The site on this ASCH domain-containing protein from Cyclobacteriaceae posed a problem of mixed chemistry. Its helices and loops presented acidic side chains, exposed backbone groups and a patch of nonpolar surface, so a binder had to cover the nonpolar part while making up for the water it displaced from the polar parts. The binder was a nanobody (VHH), and each trial made one or more replacements in the best design so far. All structures were computed, and every effect on binding is a prediction drawn from them, not a measurement.

Target sequence: MLLGFKKQFTGPILDGTKIFTIREKRKIEPKIGEKLHMYSGLRTKHTELISKEHTLTGIQTVNMLVSKSINRLKVVIYVDDSCLTETQLKMFIQSDGFENIEEFSDFWLEGIFYNKYGYRSIVKNNFVMYHWTGFRF

Starting nanobody sequence: QVQLQESGGGLVQPGGSLRLSCAASGDISIFKRTGWYRQSPGKQRELVATIFQSGGTLHVYSVKGRFTISRENAKNAWYLQMNSLKPEDTGVYYCHAYKNRKDSSWGQGTQVTVSS

Structure prediction before any mutation:
Amino acid sequence: MLLGFKKQFTGPILDGTKIFTIREKRKIEPKIGEKLHMYSGLRTKHTELISKEHTLTGIQTVNMLVSKSINRLKVVIYVDDSCLTETQLKMFIQSDGFENIEEFSDFWLEGIFYNKYGYRSIVKNNFVMYHWTGFRF
Amino acid sequence: QVQLQESGGGLVQPGGSLRLSCAASGDISIFKRTGWYRQSPGKQRELVATIFQSGGTLHVYSVKGRFTISRENAKNAWYLQMNSLKPEDTGVYYCHAYKNRKDSSWGQGTQVTVSS
């Protein structure tokens, strides 16, 4: 299974702090035990190998809402149809290789403009976590 | 960069218990997460358990209910209580401390062997 990452995730993948990735669900899902070939800059002239040493250990469903305005930031994540608690959300964000909720939100809101009500927001349905450790929510 | 020292590994029979300790050379209250990883022969280092600065804990499925991670900021230490040990728990156990992308540390490892 070929996976592309932004360069900021190279360190977290290599040091074991990033332990899953969030992707749109495929029509044909990968099999448990399939090797993960991880690259930064995938399909560019600056493609760099991160790791080929991990295997797919599990898949969980993800639904999420990210909404940001001047005065507030709202992140709601469901994993296997269960809403993450505040503590679980912090664990999710850090285990996905982000330093904090602001960084996570800016990543997902990239290219999303403010609407007429002063919000930038996205809803992601039909997404999954691809795991390469034994951890599950 | 903080230095980490594991202790408490050893040889134990199946069904036995061990308690691993990680002692840090500095203040651990600033670390976003502190954890335990293990490496079995011929395999990659894998996550076992993590405890976050917020107090939340993360245990991998294969150890949930048998292993318990805990953390004592006042002692600059965190622990892994390992109960009901199995042969497949055999490996080198490493402690890990994470502050941010530029500041994380590994211990040198302690051997755990579960064999009759």

In the starting model, binder K32 and R101 formed salt bridges with target E99, and R101 also paired with target E103. The framework took part as well: binder Y37 and Y61 were hydrogen-bonded to the backbone of target G16 and G134, respectively.

Trial 1 introduced F52N/K99D. Binder F52, in CDR2, had rested against target M91 and Q94, while binder K99, in CDR3, had only grazed target E99. The predicted outcome for engagement of the target was a large loss, and the starting design was retained. The variant could not be placed reliably, so its contacts were unknown. Removal of an aromatic ring from the methionine and addition of a carboxylate near a glutamate were both plausible causes, but the trial did not separate them.

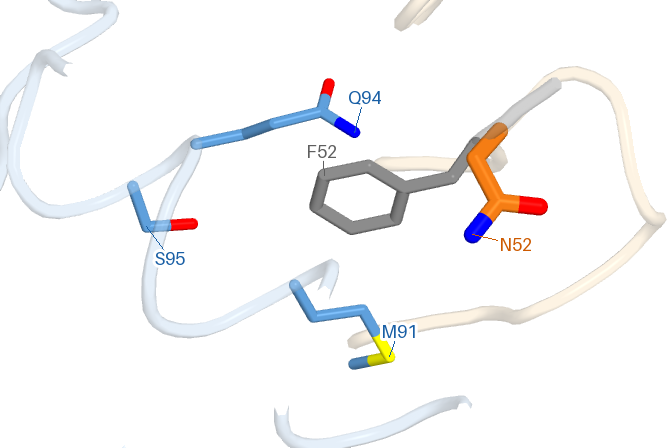
F52N laid onto the earlier design's pose, with the old side chain in gray, the new one in orange and target M91, Q94 and S95 in blue. These views use one predicted model apiece and draw its polar contacts as dashes; the description keeps to bonds found in a majority of the models.

Trial 2 made the replacement L58I in CDR2, where the leucine had lain against target M91 and F135. With L58I applied, predicted binding stayed about flat, and leucine was kept. Isoleucine touched the same target residues, which suggested that the patch accepted either branching pattern in a nonpolar side chain of this size.

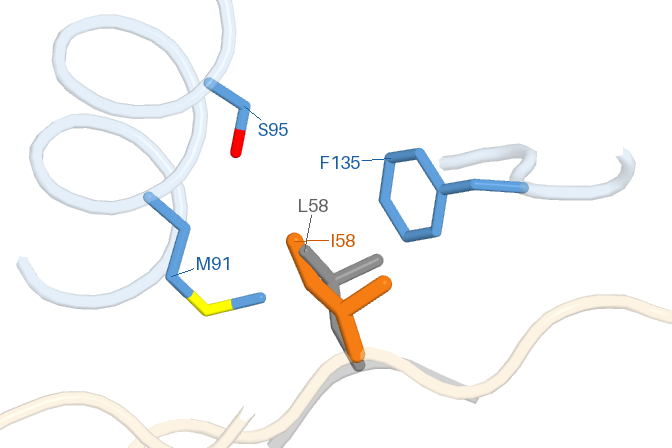
L58I beside target M91, S95 and F135.

Trial 3 tested Q53E at a CDR2 position that had no persistent contact with the target. Against the best design so far, the variant was predicted to bind more tightly, and it was carried forward. The new glutamate made only a glancing contact with target Q94. Elsewhere, binder R33 gained a hydrogen bond to the backbone of target T17, and binder L58 lost contact with target M91. The benefit may therefore have been indirect, arising from a small adjustment in how the loops sat on the target.

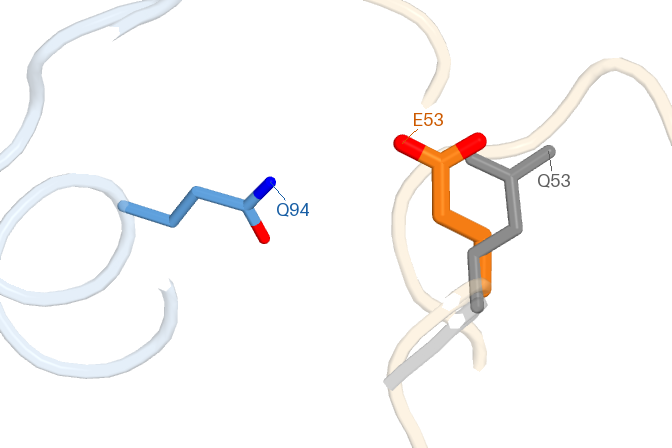
Q53E shown with target Q94.

Trial 4 combined R33W/F52L. Binder R33, in CDR1, had lain along target T17 and Q94 and formed hydrogen bonds to the backbone of both, and binder F52 had covered target M91 and Q94. The computed outcome was a large loss of engagement, and the pair was discarded. No dependable binding geometry emerged. Tryptophan lacks the reach and multiple donors of arginine, and leucine offers less surface than phenylalanine, so either replacement could have contributed.

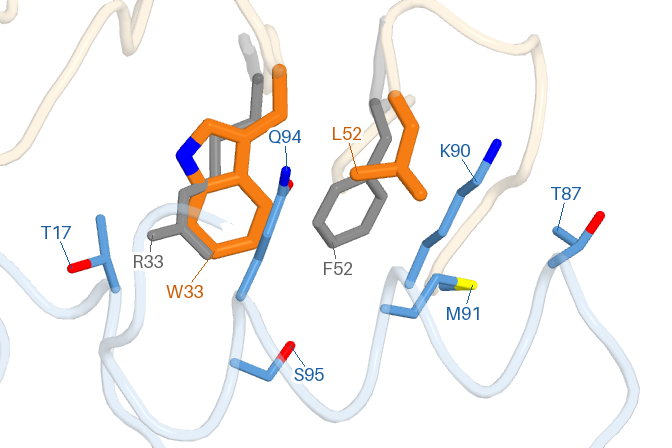
R33W/F52L among target T17, T87, K90, M91, Q94 and S95.

Trial 5 introduced Y98N in CDR3. The tyrosine had contacted target T17 and formed a hydrogen bond with target E99. When the replacement was applied, predicted binding went up, and the variant became the best design so far. Asparagine kept the T17 contact but not the bond to E99, while binder S104 gained a hydrogen bond to target D15. The smaller side chain may have let CDR3 settle closer to D15, more than repaying the lost bond.

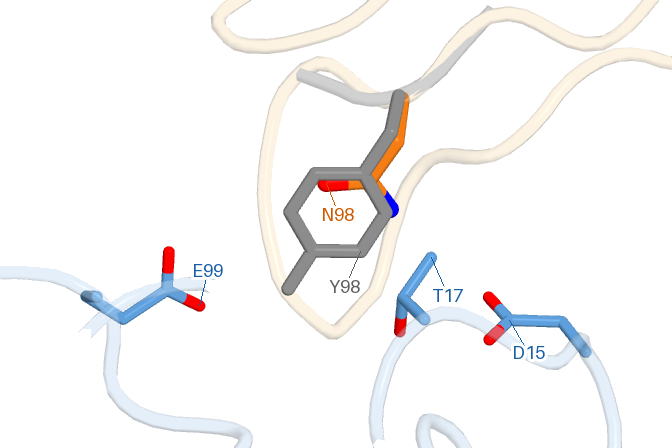
Y98N with target D15, T17 and E99.

Trial 6 examined S104T, which altered the CDR3 serine bonded to target D15. The variant and the best design so far were predicted to bind about equally, so serine remained. Threonine preserved the hydrogen bond, although binder R101 lost a contact with target Q8. The hydroxyl common to both residues was probably the useful feature, with the added methyl group bringing no net benefit.

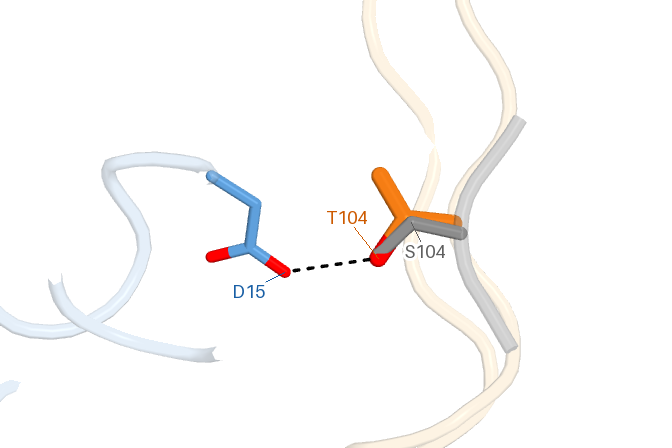
S104T next to target D15.

Trial 7 made the replacement T57A in CDR2, where the threonine had only brushed target M91. The predicted effect on engagement was a large loss, and the replacement was dropped. Alanine made the same marginal contact, so the contacts did not explain the result. One possibility was that the branched, hydroxyl-bearing threonine helped to hold CDR2 in shape.

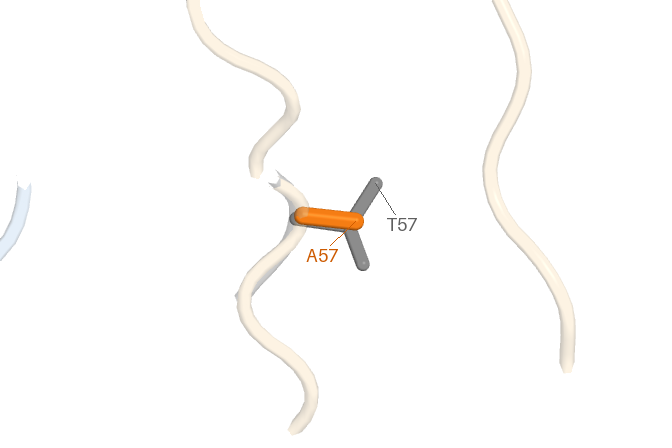
T57A, with no target residue close enough to be drawn.

Trial 8 paired R33K/L58I. Binder R33 had bonded to the backbone of target T17 and Q94, and binder L58 had leaned on target F135. With both applied, predicted binding fell sharply, and neither was kept. The modelled complex was too uncertain for contacts to be assigned. Because L58I alone had been neutral in an earlier background, R33K was the likelier cause. Lysine retains the positive charge but lacks the planar guanidinium group that can span separate backbone carbonyls.

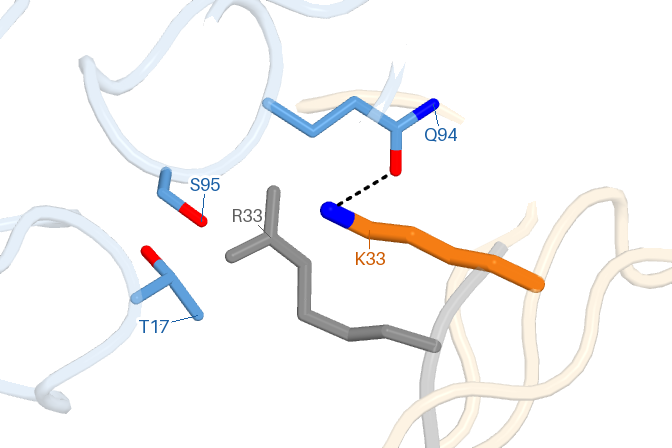
R33K with target T17, Q94 and S95.

Trial 9 tested T34V in CDR1, at a residue that had made no lasting contact with the target. Relative to the best design so far, the variant was expected to bind more tightly, and it was adopted. Valine made no lasting contact either, leaving the gain unexplained by the interface. Exchanging a hydroxyl for a methyl group may have improved packing within the nanobody and steadied the neighboring binder residues K32 and R33.

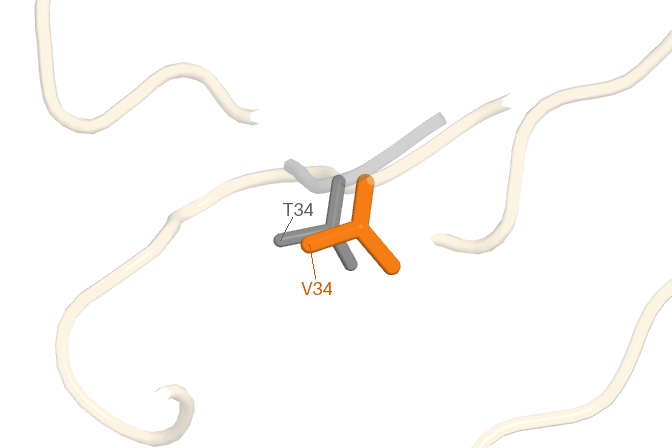
T34V, with no target residue within drawing range.

Trial 10 introduced D103N in CDR3, where the aspartate had not engaged the target in any sustained way. The predicted outcome was essentially no change, and aspartate stayed. Asparagine likewise found no steady partner. Removing a negative charge might have seemed helpful against an acidic site, but this side chain was probably too far from the target's carboxylates to matter.

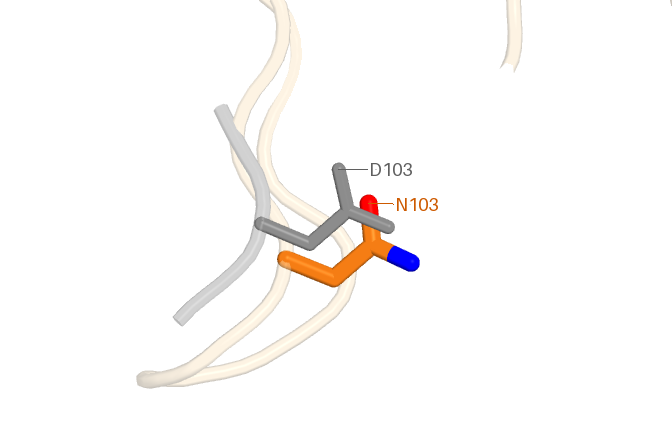
D103N, with no target residue near enough to appear.

Trial 11 combined S54R/L58K in CDR2. Binder S54 had lightly touched target T87 and K90, and binder L58 had rested on target F135. Once these were applied, computed binding dropped steeply, and the best design so far was unchanged. The variant had no trustworthy placement on the target. Arginine could have been crowded or repelled near target K90, and lysine would have brought a charge to a nonpolar patch, but their separate effects were unknown.

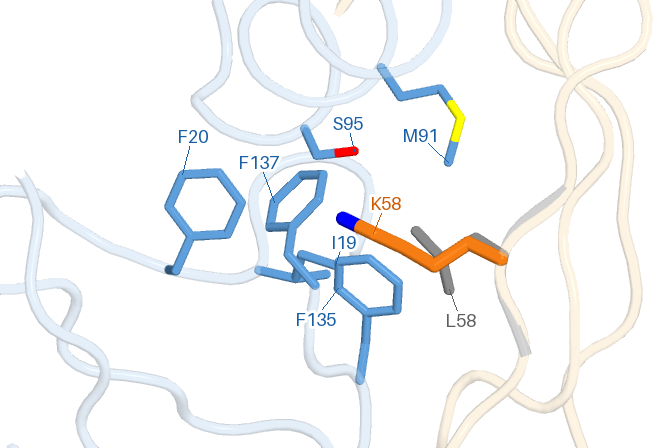
L58K laid onto the earlier design's pose, with target I19, F20, M91, S95, F135 and F137.

Trial 12 made the single replacement R33S, at the arginine that had lain against target T17 and Q94 and bonded to their backbone. Compared with the best design so far, the variant was predicted to bind far more weakly, and it was set aside. Its position on the target could not be established. Serine was presumably too short to reach the backbone groups that arginine had linked, and here no second replacement clouded the result.

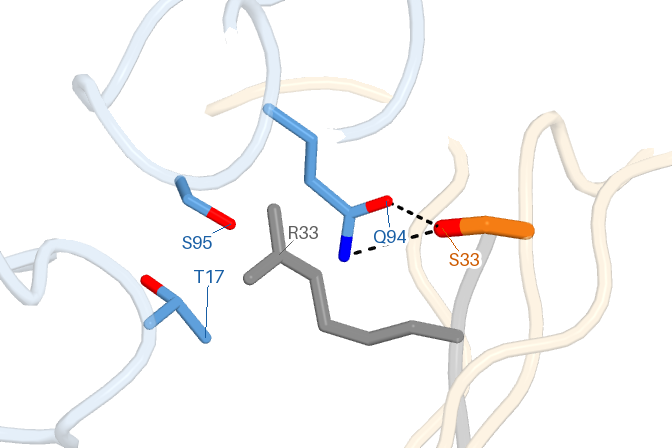
R33S with target T17, Q94 and S95.

Trial 13 tested R33Y, exchanging the same arginine, with its bonds to target T17 and Q94, for an aromatic residue. The modelled outcome for engagement was a large loss, and arginine was retained. Again no reliable complex was obtained. Taken with the serine, lysine and tryptophan variants, this suggested that bulk, charge or a donor group alone was insufficient, and that the position depended on the length and hydrogen-bonding geometry of arginine.

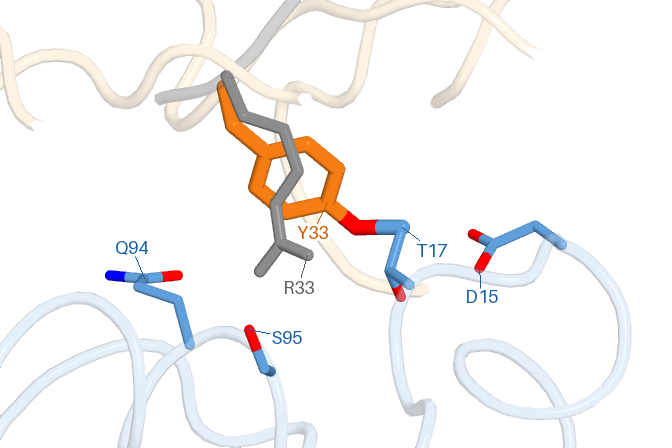
R33Y with target D15, T17, Q94 and S95.

Trial 14 introduced N100V in CDR3, where the asparagine had made only faint contact with target E99. With valine in place, predicted binding went down sharply, and the replacement was rejected. The variant could not be positioned with confidence, and so slight an original contact did not account for the loss. Asparagine can adopt turn conformations that β-branched valine disfavors, so the loop carrying binder R101 may have been distorted.

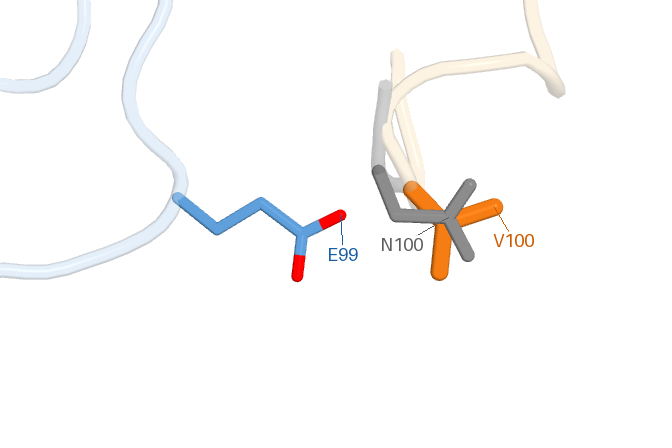
N100V near target E99.

Trial 15 paired N98K/K102D in CDR3. Binder N98 had touched target T17, whereas binder K102 had no stable partner on the target. Set against the best design so far, the variant was predicted to bind more tightly, and both replacements were kept. Binder K98 preserved the T17 contact and formed a salt bridge with target D15, while binder D102 remained without a stable partner. The salt bridge was a plausible source of the gain, although neither replacement was tested alone.

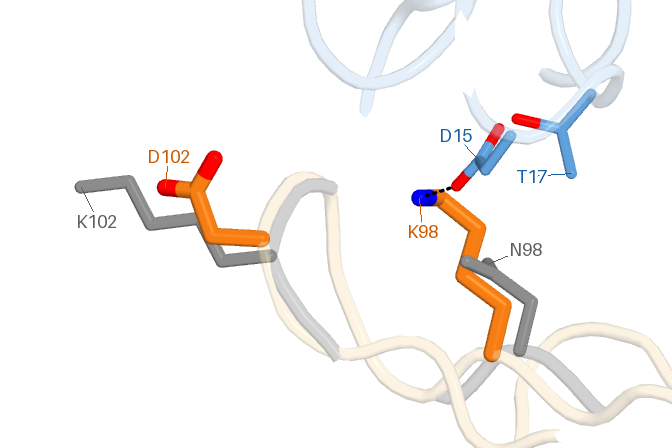
N98K/K102D with target D15 and T17.

The best design overall came from trial 15 and carried T34V/Q53E/Y98K/K102D relative to the start. It was predicted to bind far better than the starting nanobody, and its interface was modelled with confidence.

Final nanobody sequence: QVQLQESGGGLVQPGGSLRLSCAASGDISIFKRVGWYRQSPGKQRELVATIFESGGTLHVYSVKGRFTISRENAKNAWYLQMNSLKPEDTGVYYCHAKKNRDDSSWGQGTQVTVSS

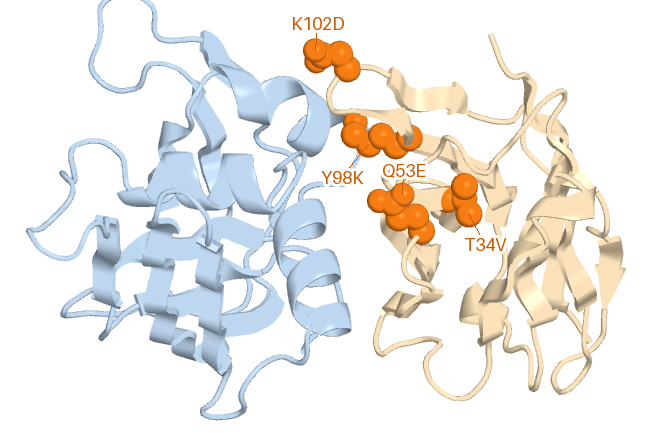
The whole final complex, with the target in pale blue, the binder in pale orange and the side chains that differ from the start as orange spheres.

Overall, the predictions favored arginine at binder position 33, bonded to the backbone of target T17 and Q94, together with positive charges placed directly against the target's carboxylates. Binder K32 and R101 met target E99, R101 also met target E103, and binder K98 met target D15, which accepted a hydrogen bond from either serine or threonine at binder position 104. The nonpolar patch was matched by binder F52 against target M91 and by leucine or isoleucine at binder position 58 against target F135. Framework residues, including Y37, L47, V60, Y61 and W106, completed the modelled interface but were never varied. Away from the main contacts, the predictions preferred valine at binder position 34 and glutamate at 53. They disfavored every tested replacement of binder R33, the pairs F52N/K99D and S54R/L58K, and the replacements T57A and N100V, which showed that a residue with little target contact was not necessarily free to change.